Side-chain replacements in a minibinder for an archaeal tRNA-intron lyase

The target was tRNA-intron lyase from a Euryarchaeota archaeon.

Target sequence: MRAEMLGKRVLVPEGYSELVQKGYGERKSEGLVLSLYEAAYLLEKGKLDVFKDGKQLKLEEFLGEAEREEPEFFIRYNVFKDMRDRGYVIKTGFKFGTHFRVYPRGKKPGEAHTEFTVQVMPEEKRLEVTDISRLVRLARAIRTRLVLAVVDSENEIVYYEIKRISP

Starting binder: MKIIRLELDNAKDEDFDDDDDVLRVRVEVDEDVVKRGIAWSSSSSFTPKELHARVRRFLREVGLDDEVFEEEEE

Modelled complex:
């Protein structure tokens, strides 16, 4: 199906009912609005034809555009893709202070609450335990678990679930 | 998916300037056996690479292969 890249969003004007059923995007008056992550994944799976300024983008071109719009897009996309490949519906969580919100396998928004939030980072990122404490508090505020997704220099992902065991 | 479980805990409340958090590695060695090791205290900084190295060391110390991670859902 045809989609248009508009800055940090991708619009599917029509023919998107299957995408909605699979938990992609948000419905708006002008059509279905996909995140850059959702659009990249659907493009990579051959489900979406993405255009910008009248030119059809190949996957590498789209990823380059997305990285310019959102620094660190590529490492986050690796995590997004890994979760989607495992059968999870995953959505951006920027308004909640996290990178992603992940739903239980086979569920989507409106059918279940978020199972966990995901914060993505490269393995070289300097952290303090107080940074972890803040992320845990954010996840607790929306009654979810925190998952830290660490991406190494070879784009391999290690997941850490972090749970506060004290008040 | 491979998930390592970490626990975030306060330093003990028995000390009145005790606002620090501690990050610990938690591993189920057997169905009913859980082992814990200290990864980092609140006063230190770290990278996830350094955290991972300490997790691997801890796994070896408790008799697990350093390539083994738990894949479990709750």
């Amino acid at each position: 199906m045809r989609a248009e890249m508009l800055g940090k969003r991708v619009l599917v004007p029509e023919g998107y009912s299957e995408l909605v059923q699979k938990g992609y995007g948000e419905r708006k008056s002008e059509g279905l609005v996909l995140s850059l992550y959702e659009a990249a994944y659907l493009l990579e799976k051959g489900k979406l034809d993405v255009f910008k300024d009248g030119k059809q983008l190949k996957l590498e071109e789209f990823l380059g555009e997305a990285e310019r719009e959102e620094p660190e897009f590529f490492i986050r996309y690796n995590v997004f893709k890994d979760m989607r490949d495992r059968g999870y519906v995953i959505k951006t969580g920027f308004k909640f202070g996290t990178h992603f919100r992940v739903y239980p396998r086979g569920k989507k928004p409106g059918e279940a609450h978020t199972e966990f939030t995901v914060q993505v980072m490269p393995e070289e990122k300097r952290l303090e335990v107080t940074d972890i404490s803040r992320l845990v508090r954010l996840a607790r505020a929306i009654r979810t678990r925190l998952v830290l997704a660490v991406v190494d220099s070879e784009n391999e992902i290690v997941y850490y679930e972090i749970k506060r065991i004290s008040p | 998916m491979k998930i390592i479980r970490l626990e975030l805990d306060n330093a003990k409340d028995e000390d009145f300037d005790d606002d620090d958090d501690v990050l610990r590695v938690r591993v189920e060695v057997d169905e009913d056996v859980v082992k814990r090791g200290i990864a980092w205290s609140s006063s230190s900084s770290f990278t996830p690479k350094e955290l991972h190295a300490r997790v691997r060391r801890f796994l070896r110390e408790v008799g697990l292969d350093d390539e083994v991670f738990e894949e479990e859902e709750e």

Every structure and effect reported here was computed, not measured.

The first round made the replacement L8F in the binder's first strand, where Leu8 lay against the target's Ser133, Val136 and Arg164. The predicted effect on affinity was detrimental. Phenylalanine kept its backbone hydrogen bonds, but the binder's Asp21 lost its bonds to the target's Ser133 and Arg164, suggesting that the ring crowded the site.

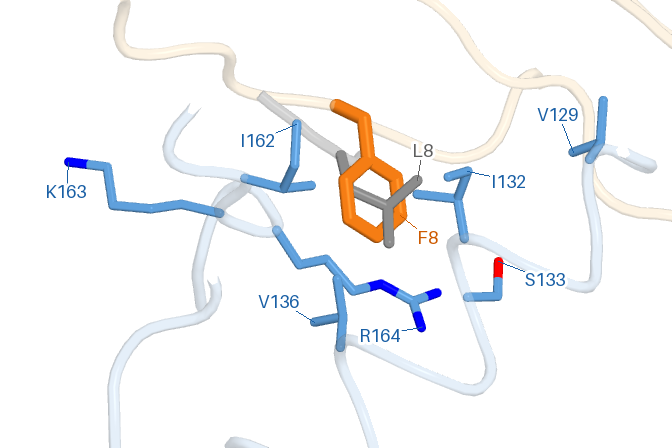
L8F beside the target's Ile132, Val136 and Arg164, with the old side chain gray, the new one orange and target residues blue. Throughout, dashed lines are the polar contacts of just the one model drawn; the text follows the consensus of the predictions, so the two can differ.

The next round combined I4L and L6R. Both original residues touched the target's Tyr160 and together made backbone hydrogen bonds to its Tyr159, Glu161 and Lys163. Following these replacements, predicted binding was greatly reduced. No reliable complex emerged. A charged arginine on this hydrophobic surface was the likelier cause, though neither change was tested alone.

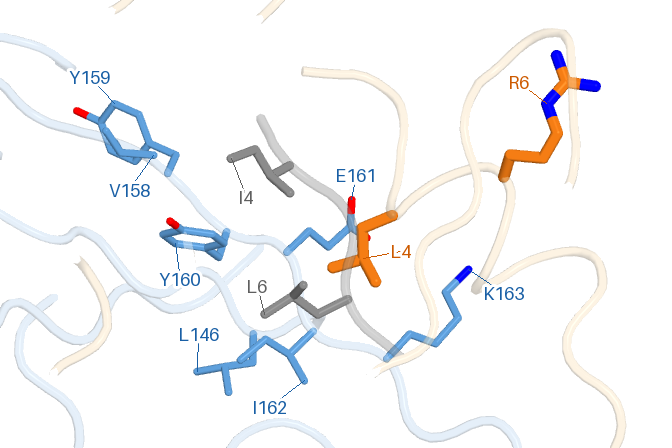
I4L and L6R, laid onto the earlier pose, near the target's Tyr160 and Ile162.

K2I and I3H altered the binder's N-terminal loop, where Lys2 grazed the target's Tyr159 and Ile3 rested on its Tyr159 and Glu161. This variant was predicted to associate less readily than the best design so far. Neither new residue held a contact, and the binder's Met1 left the target's Met83, Arg86 and Tyr159, as if the terminus had come loose.

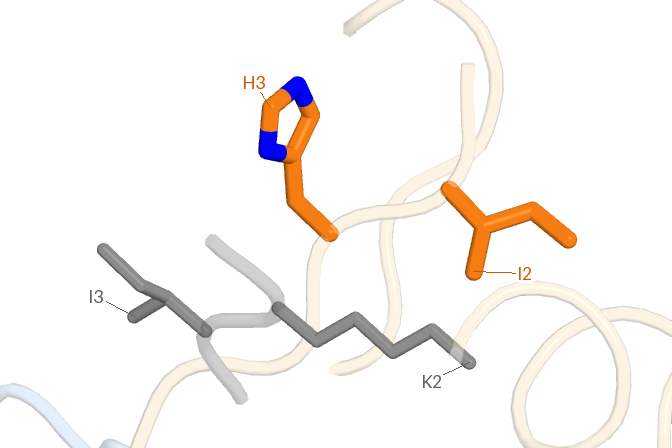
K2I and I3H, with the old binder laid onto the new pose and no target residue close enough to draw.

L8D put a carboxylate where the binder's leucine met the target's Ser133, Val136 and Arg164. Modelled binding deteriorated sharply, and no dependable pose was found. Despite the nearby arginine, burying a charge beside valine probably cost too much.

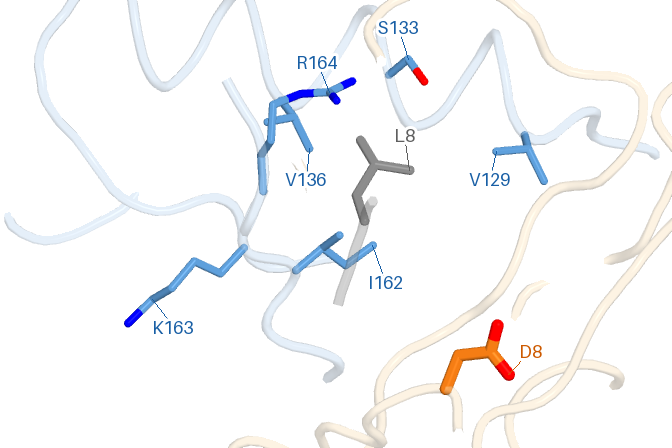
L8D, laid onto the earlier pose, among the target's Ser133, Val136 and Arg164.

F46Y added a hydroxyl to a binder loop residue that lay on the target's Leu127, Glu128 and Val129. The binder was now expected to bind less readily. Tyrosine kept the backbone hydrogen bond to Leu127 but lost Val129, perhaps because a polar tip suited that hydrophobic spot poorly.

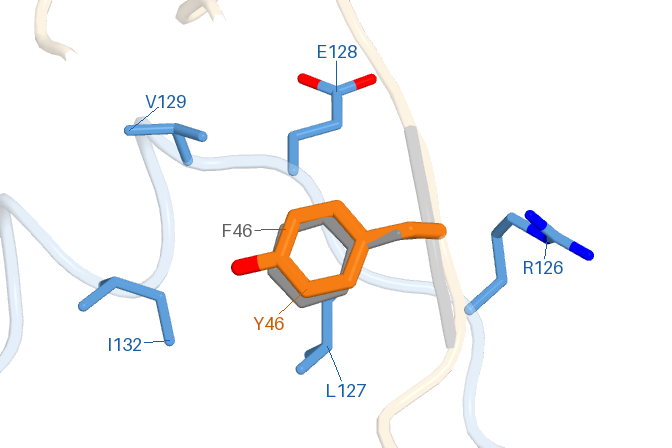
F46Y beside the target's Leu127, Glu128 and Val129.

E7L replaced a first-strand glutamate that touched the target's Ile165. The computed effect on affinity was unfavorable. Leucine kept that contact and added the target's Lys163, but the binder's Leu8 and Asp21 both lost the target's Ser133. A small shift of the strand may have outweighed the added packing.

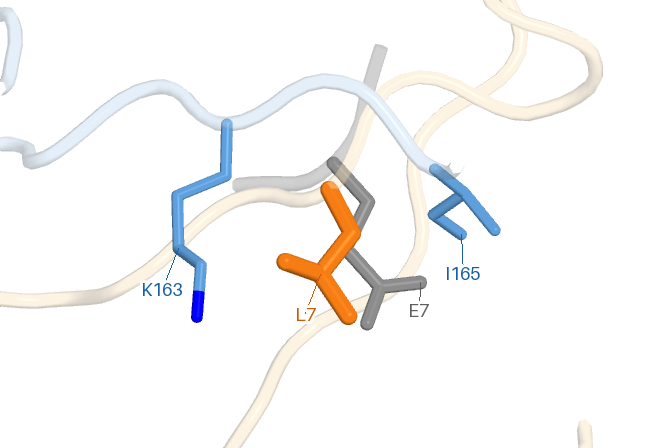
E7L near the target's Lys163 and Ile165.

L8Y returned to the binder leucine seated against the target's Ser133, Val136 and Arg164. Following this replacement, predicted binding was reduced. Tyrosine exchanged Val136 for the target's Val129, and the binder's Asp21 again lost both polar contacts. As with phenylalanine, the ring seemed too bulky.

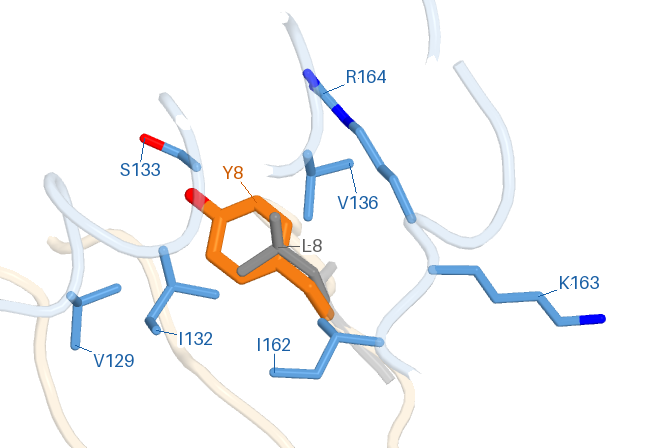
L8Y among the target's Val129, Ser133, Val136 and Arg164.

K2Y came together with P48N. The binder's Lys2 only brushed the target's Tyr159, whereas Pro48, at the start of the binder's helix, nestled among the target's Met121, Glu123, Lys125, Leu127 and Val150. The variant was modelled as associating less readily. Tyr2 remained peripheral. Asn48 hydrogen-bonded to the target's backbone but lost Met121 and Leu127, and the binder's Phe46 lost its packing. A polar group may have suited this pocket poorly, although P48N was not isolated.

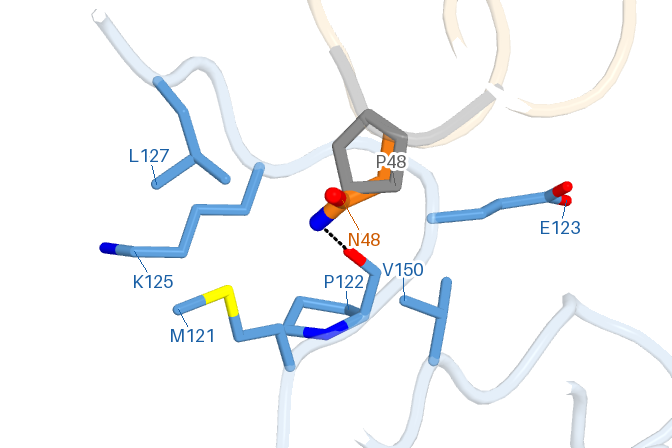
P48N among the target's Met121, Pro122, Leu127 and Val150.

N10D and T47D introduced two acids. The binder's Asn10 had a backbone hydrogen bond to the target's Ser166, and its loop residue Thr47 lay along the target's Glu124, Lys125 and Arg126. Predicted binding deteriorated greatly. Asp10 formed a salt bridge with the target's Arg164, but Asp47 made only glancing contacts, and the binder's Glu50 lost its bridge to Arg126. Repulsion from the target's Glu123 and Glu124 may have contributed.

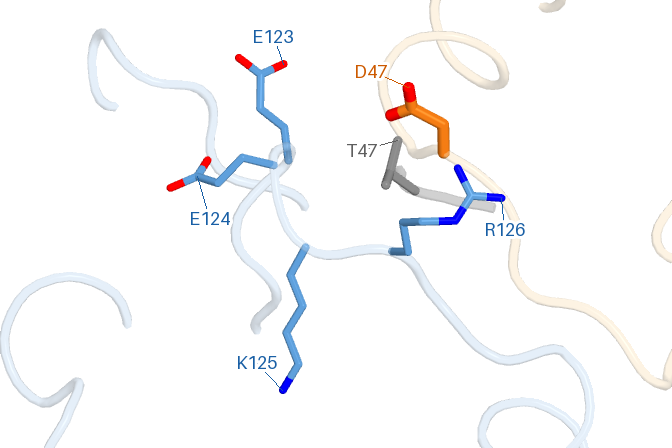
T47D beside the target's Glu123, Glu124, Lys125 and Arg126.

A39L enlarged a residue in the binder's third strand that had no lasting contact with the target. The binder was now predicted to bind more readily, and this became the best design so far. Leu39 did not engage the target either. The binder's Ile4 gained the target's Val158, while its His52 lost that contact and its Asn10 lost the bond to the target's Ser166. These shifts did not explain the gain, which may have come from better packing within the binder.

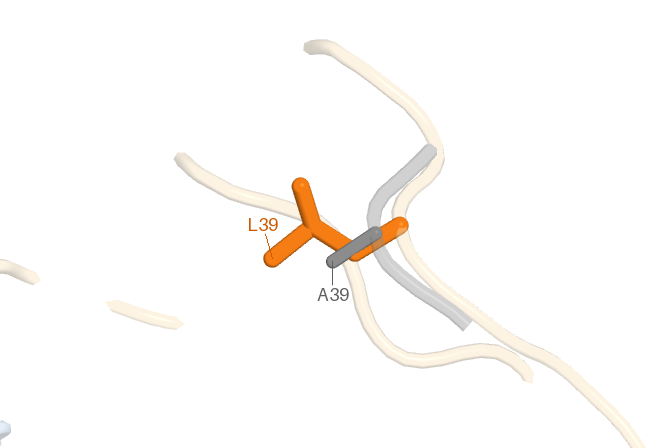
A39L, with no target residue close enough to draw.

With Leu39 carried forward, the next round paired L8F with D21S. The binder's Leu8 touched the target's Ser133, Val136 and Arg164, while Asp21, in its second strand, hydrogen-bonded to Ser133 and formed a salt bridge with Arg164. The predicted effect on affinity was severely detrimental. Phe8 lost Ser133 and Val136, and Ser21 merely touched the target's Val129. Removing the acid probably compounded the ring's poor fit.

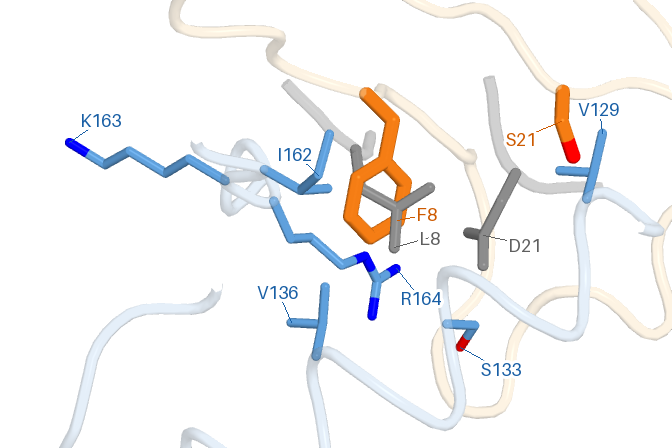
L8F and D21S near the target's Val129, Ser133, Val136 and Arg164.

R5L replaced a first-strand arginine that formed a salt bridge with the target's Glu161. Following this replacement, modelled binding was reduced. Leucine still lay against Glu161 but could not pair with its charge, and the binder's Glu73 lost a bridge to the target's Arg86. Leucine apparently offered too little in exchange.

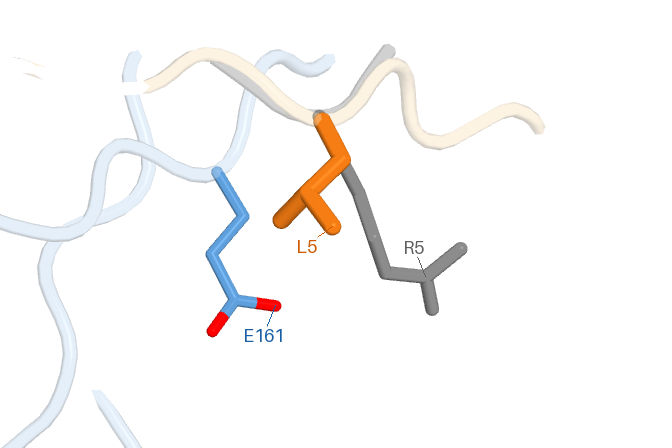
R5L beside the target's Glu161.

R5Y was then combined with H52N. The binder's Arg5 paired with the target's Glu161, and His52, in the binder's helix, hydrogen-bonded to the target's Tyr160. The variant was predicted to associate more readily and became the best design so far. Tyr5 lay against Glu161, so the salt bridge was not indispensable, and Asn52 kept the hydrogen bond. The binder's Val55 reached Tyr160, and its Ser44 gained a backbone hydrogen bond with the target's Val129. The helix and loop may have settled more closely, but neither replacement could be credited alone.

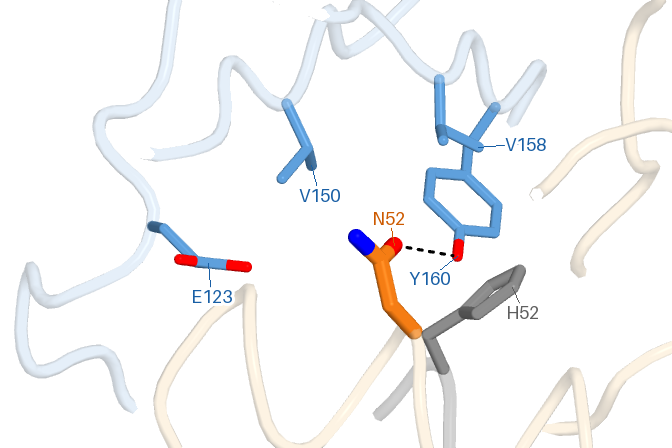
H52N near the target's Val158 and Tyr160.

L8I and E71D were tried on this design, which carried Tyr5, Leu39 and Asn52. The binder's Leu8 now touched the target's Ile132, Ser133, Val136, Ile162 and Arg164, and Glu71, in its tail, sat near the like-charged target residue Glu156. Predicted binding remained comparable, and neither change was kept. Ile8 retained Ile132, Arg164 and its backbone bonds, while Asp71 made no lasting contact. Easing that repulsion brought no evident net gain.

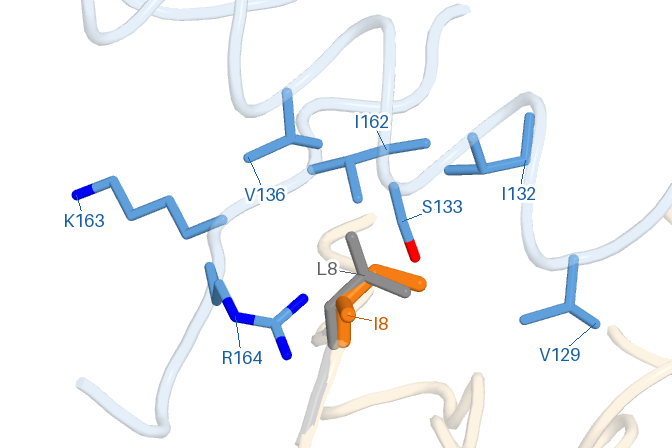
L8I among the target's Ile132, Val136, Ile162 and Arg164.

D9A and K35Y changed a first-strand residue that skimmed the target's Ile165 and a third-strand residue without lasting target contact. The binder was expected to bind as before, and the pair was not adopted. Ala9 still only skimmed Ile165 and Tyr35 stayed clear, suggesting that both positions were peripheral.

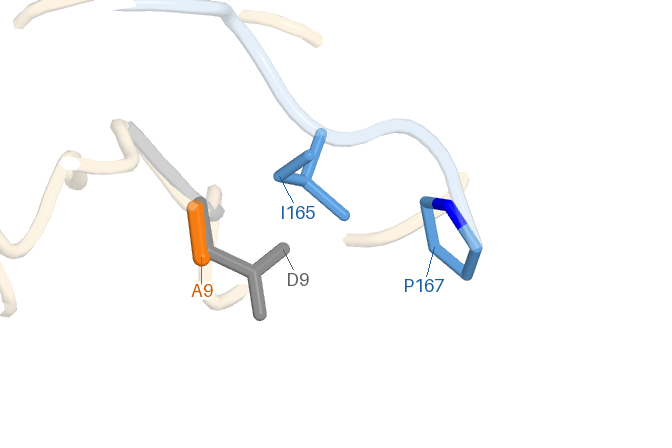
D9A near the target's Ile165 and Pro167.

P48A trimmed the binder's proline, which now rested on the target's Glu123, Lys125, Leu127 and Val150. No effect on affinity was expected, and proline was retained. Alanine touched the target's Met121, Glu123 and Val150 and made backbone hydrogen bonds with Glu123 and Lys125. Those bonds may have offset the packing lost here and at the binder's Ser45 and Thr47.

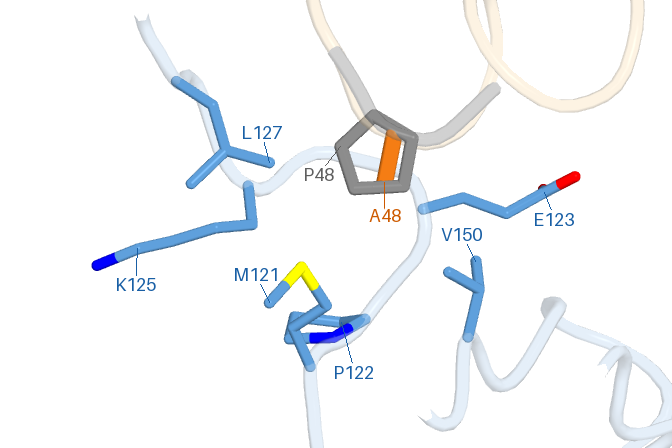
P48A among the target's Met121, Glu123, Lys125 and Val150.

S41R was next paired with P48A. Ser41, in the binder's third strand, grazed the target's Val129, and Pro48 occupied the pocket by the target's Leu127 and Val150. Following these replacements, computed binding was essentially unaltered, and neither was kept. Alanine repeated its earlier contacts and Arg41 only grazed Val129, so the long side chain apparently found no partner.

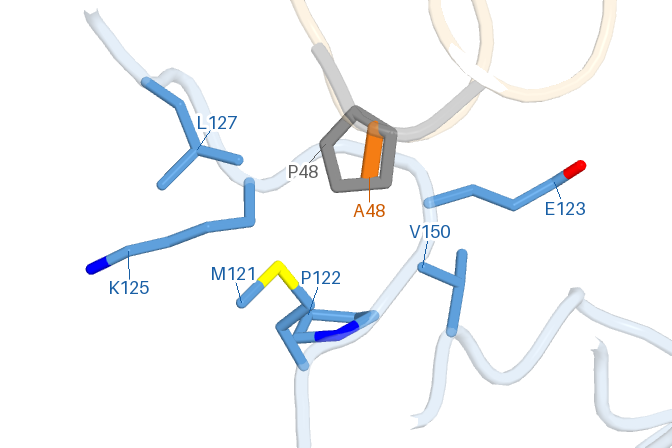
P48A in the S41R variant, near the target's Met121, Glu123 and Val150.

L8I was then tested alone, replacing the binder leucine that touched the target's Ile132, Ser133, Val136, Ile162 and Arg164. The variant was predicted to associate as readily as the best design so far, which kept its leucine. Isoleucine held only Ile132, Arg164 and the backbone bonds, yet an aliphatic side chain of the same size appeared sufficient.

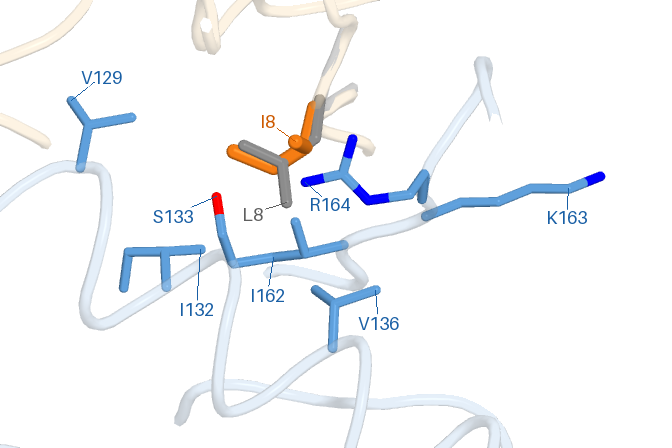
L8I alone, among the target's Ile132, Val136, Ile162 and Arg164.

The best design overall carried R5Y, A39L and H52N, and was predicted, in a confidently modelled complex, to bind far better than the starting binder.

Final binder: MKIIYLELDNAKDEDFDDDDDVLRVRVEVDEDVVKRGILWSSSSSFTPKELNARVRRFLREVGLDDEVFEEEEE

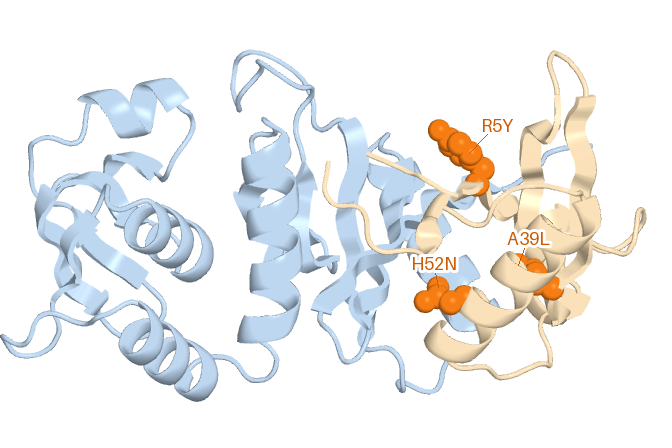
The whole final complex, with the target pale blue, the binder pale orange and the side chains that differ from the start as orange spheres.

The predictions favored a binder strand whose residues 4, 6 and 8 paired through the backbone with the target's Tyr159 to Ile165. Ile4 and Leu6 supplied aliphatic cover for the target's Tyr160 and Ile162. Position 8 suited leucine or isoleucine, but not an aromatic ring or aspartate. Nearby, the binder's Asp21 and Asp18 complemented the target's Arg164, with Asp18 also reaching the target's Arg137.

At the binder's loop and helix, the models favored phenylalanine at 46 against the target's Leu127 and Val129, and a small nonpolar residue, proline or alanine, at 48 by the target's Val150. The binder's Glu50 paired with the target's Arg126, and position 52 offered a hydrogen bond to its Tyr160. Tyr5 with Asn52 was favored as a pair, and Leu39 helped from outside the interface.

The predictions argued against tyrosine at binder position 46 and leucine at 5 or 7. Less certainly, because each came with another replacement, they also disfavored histidine at 3, arginine at 6, serine at 21, aspartate at 47 and asparagine at 48.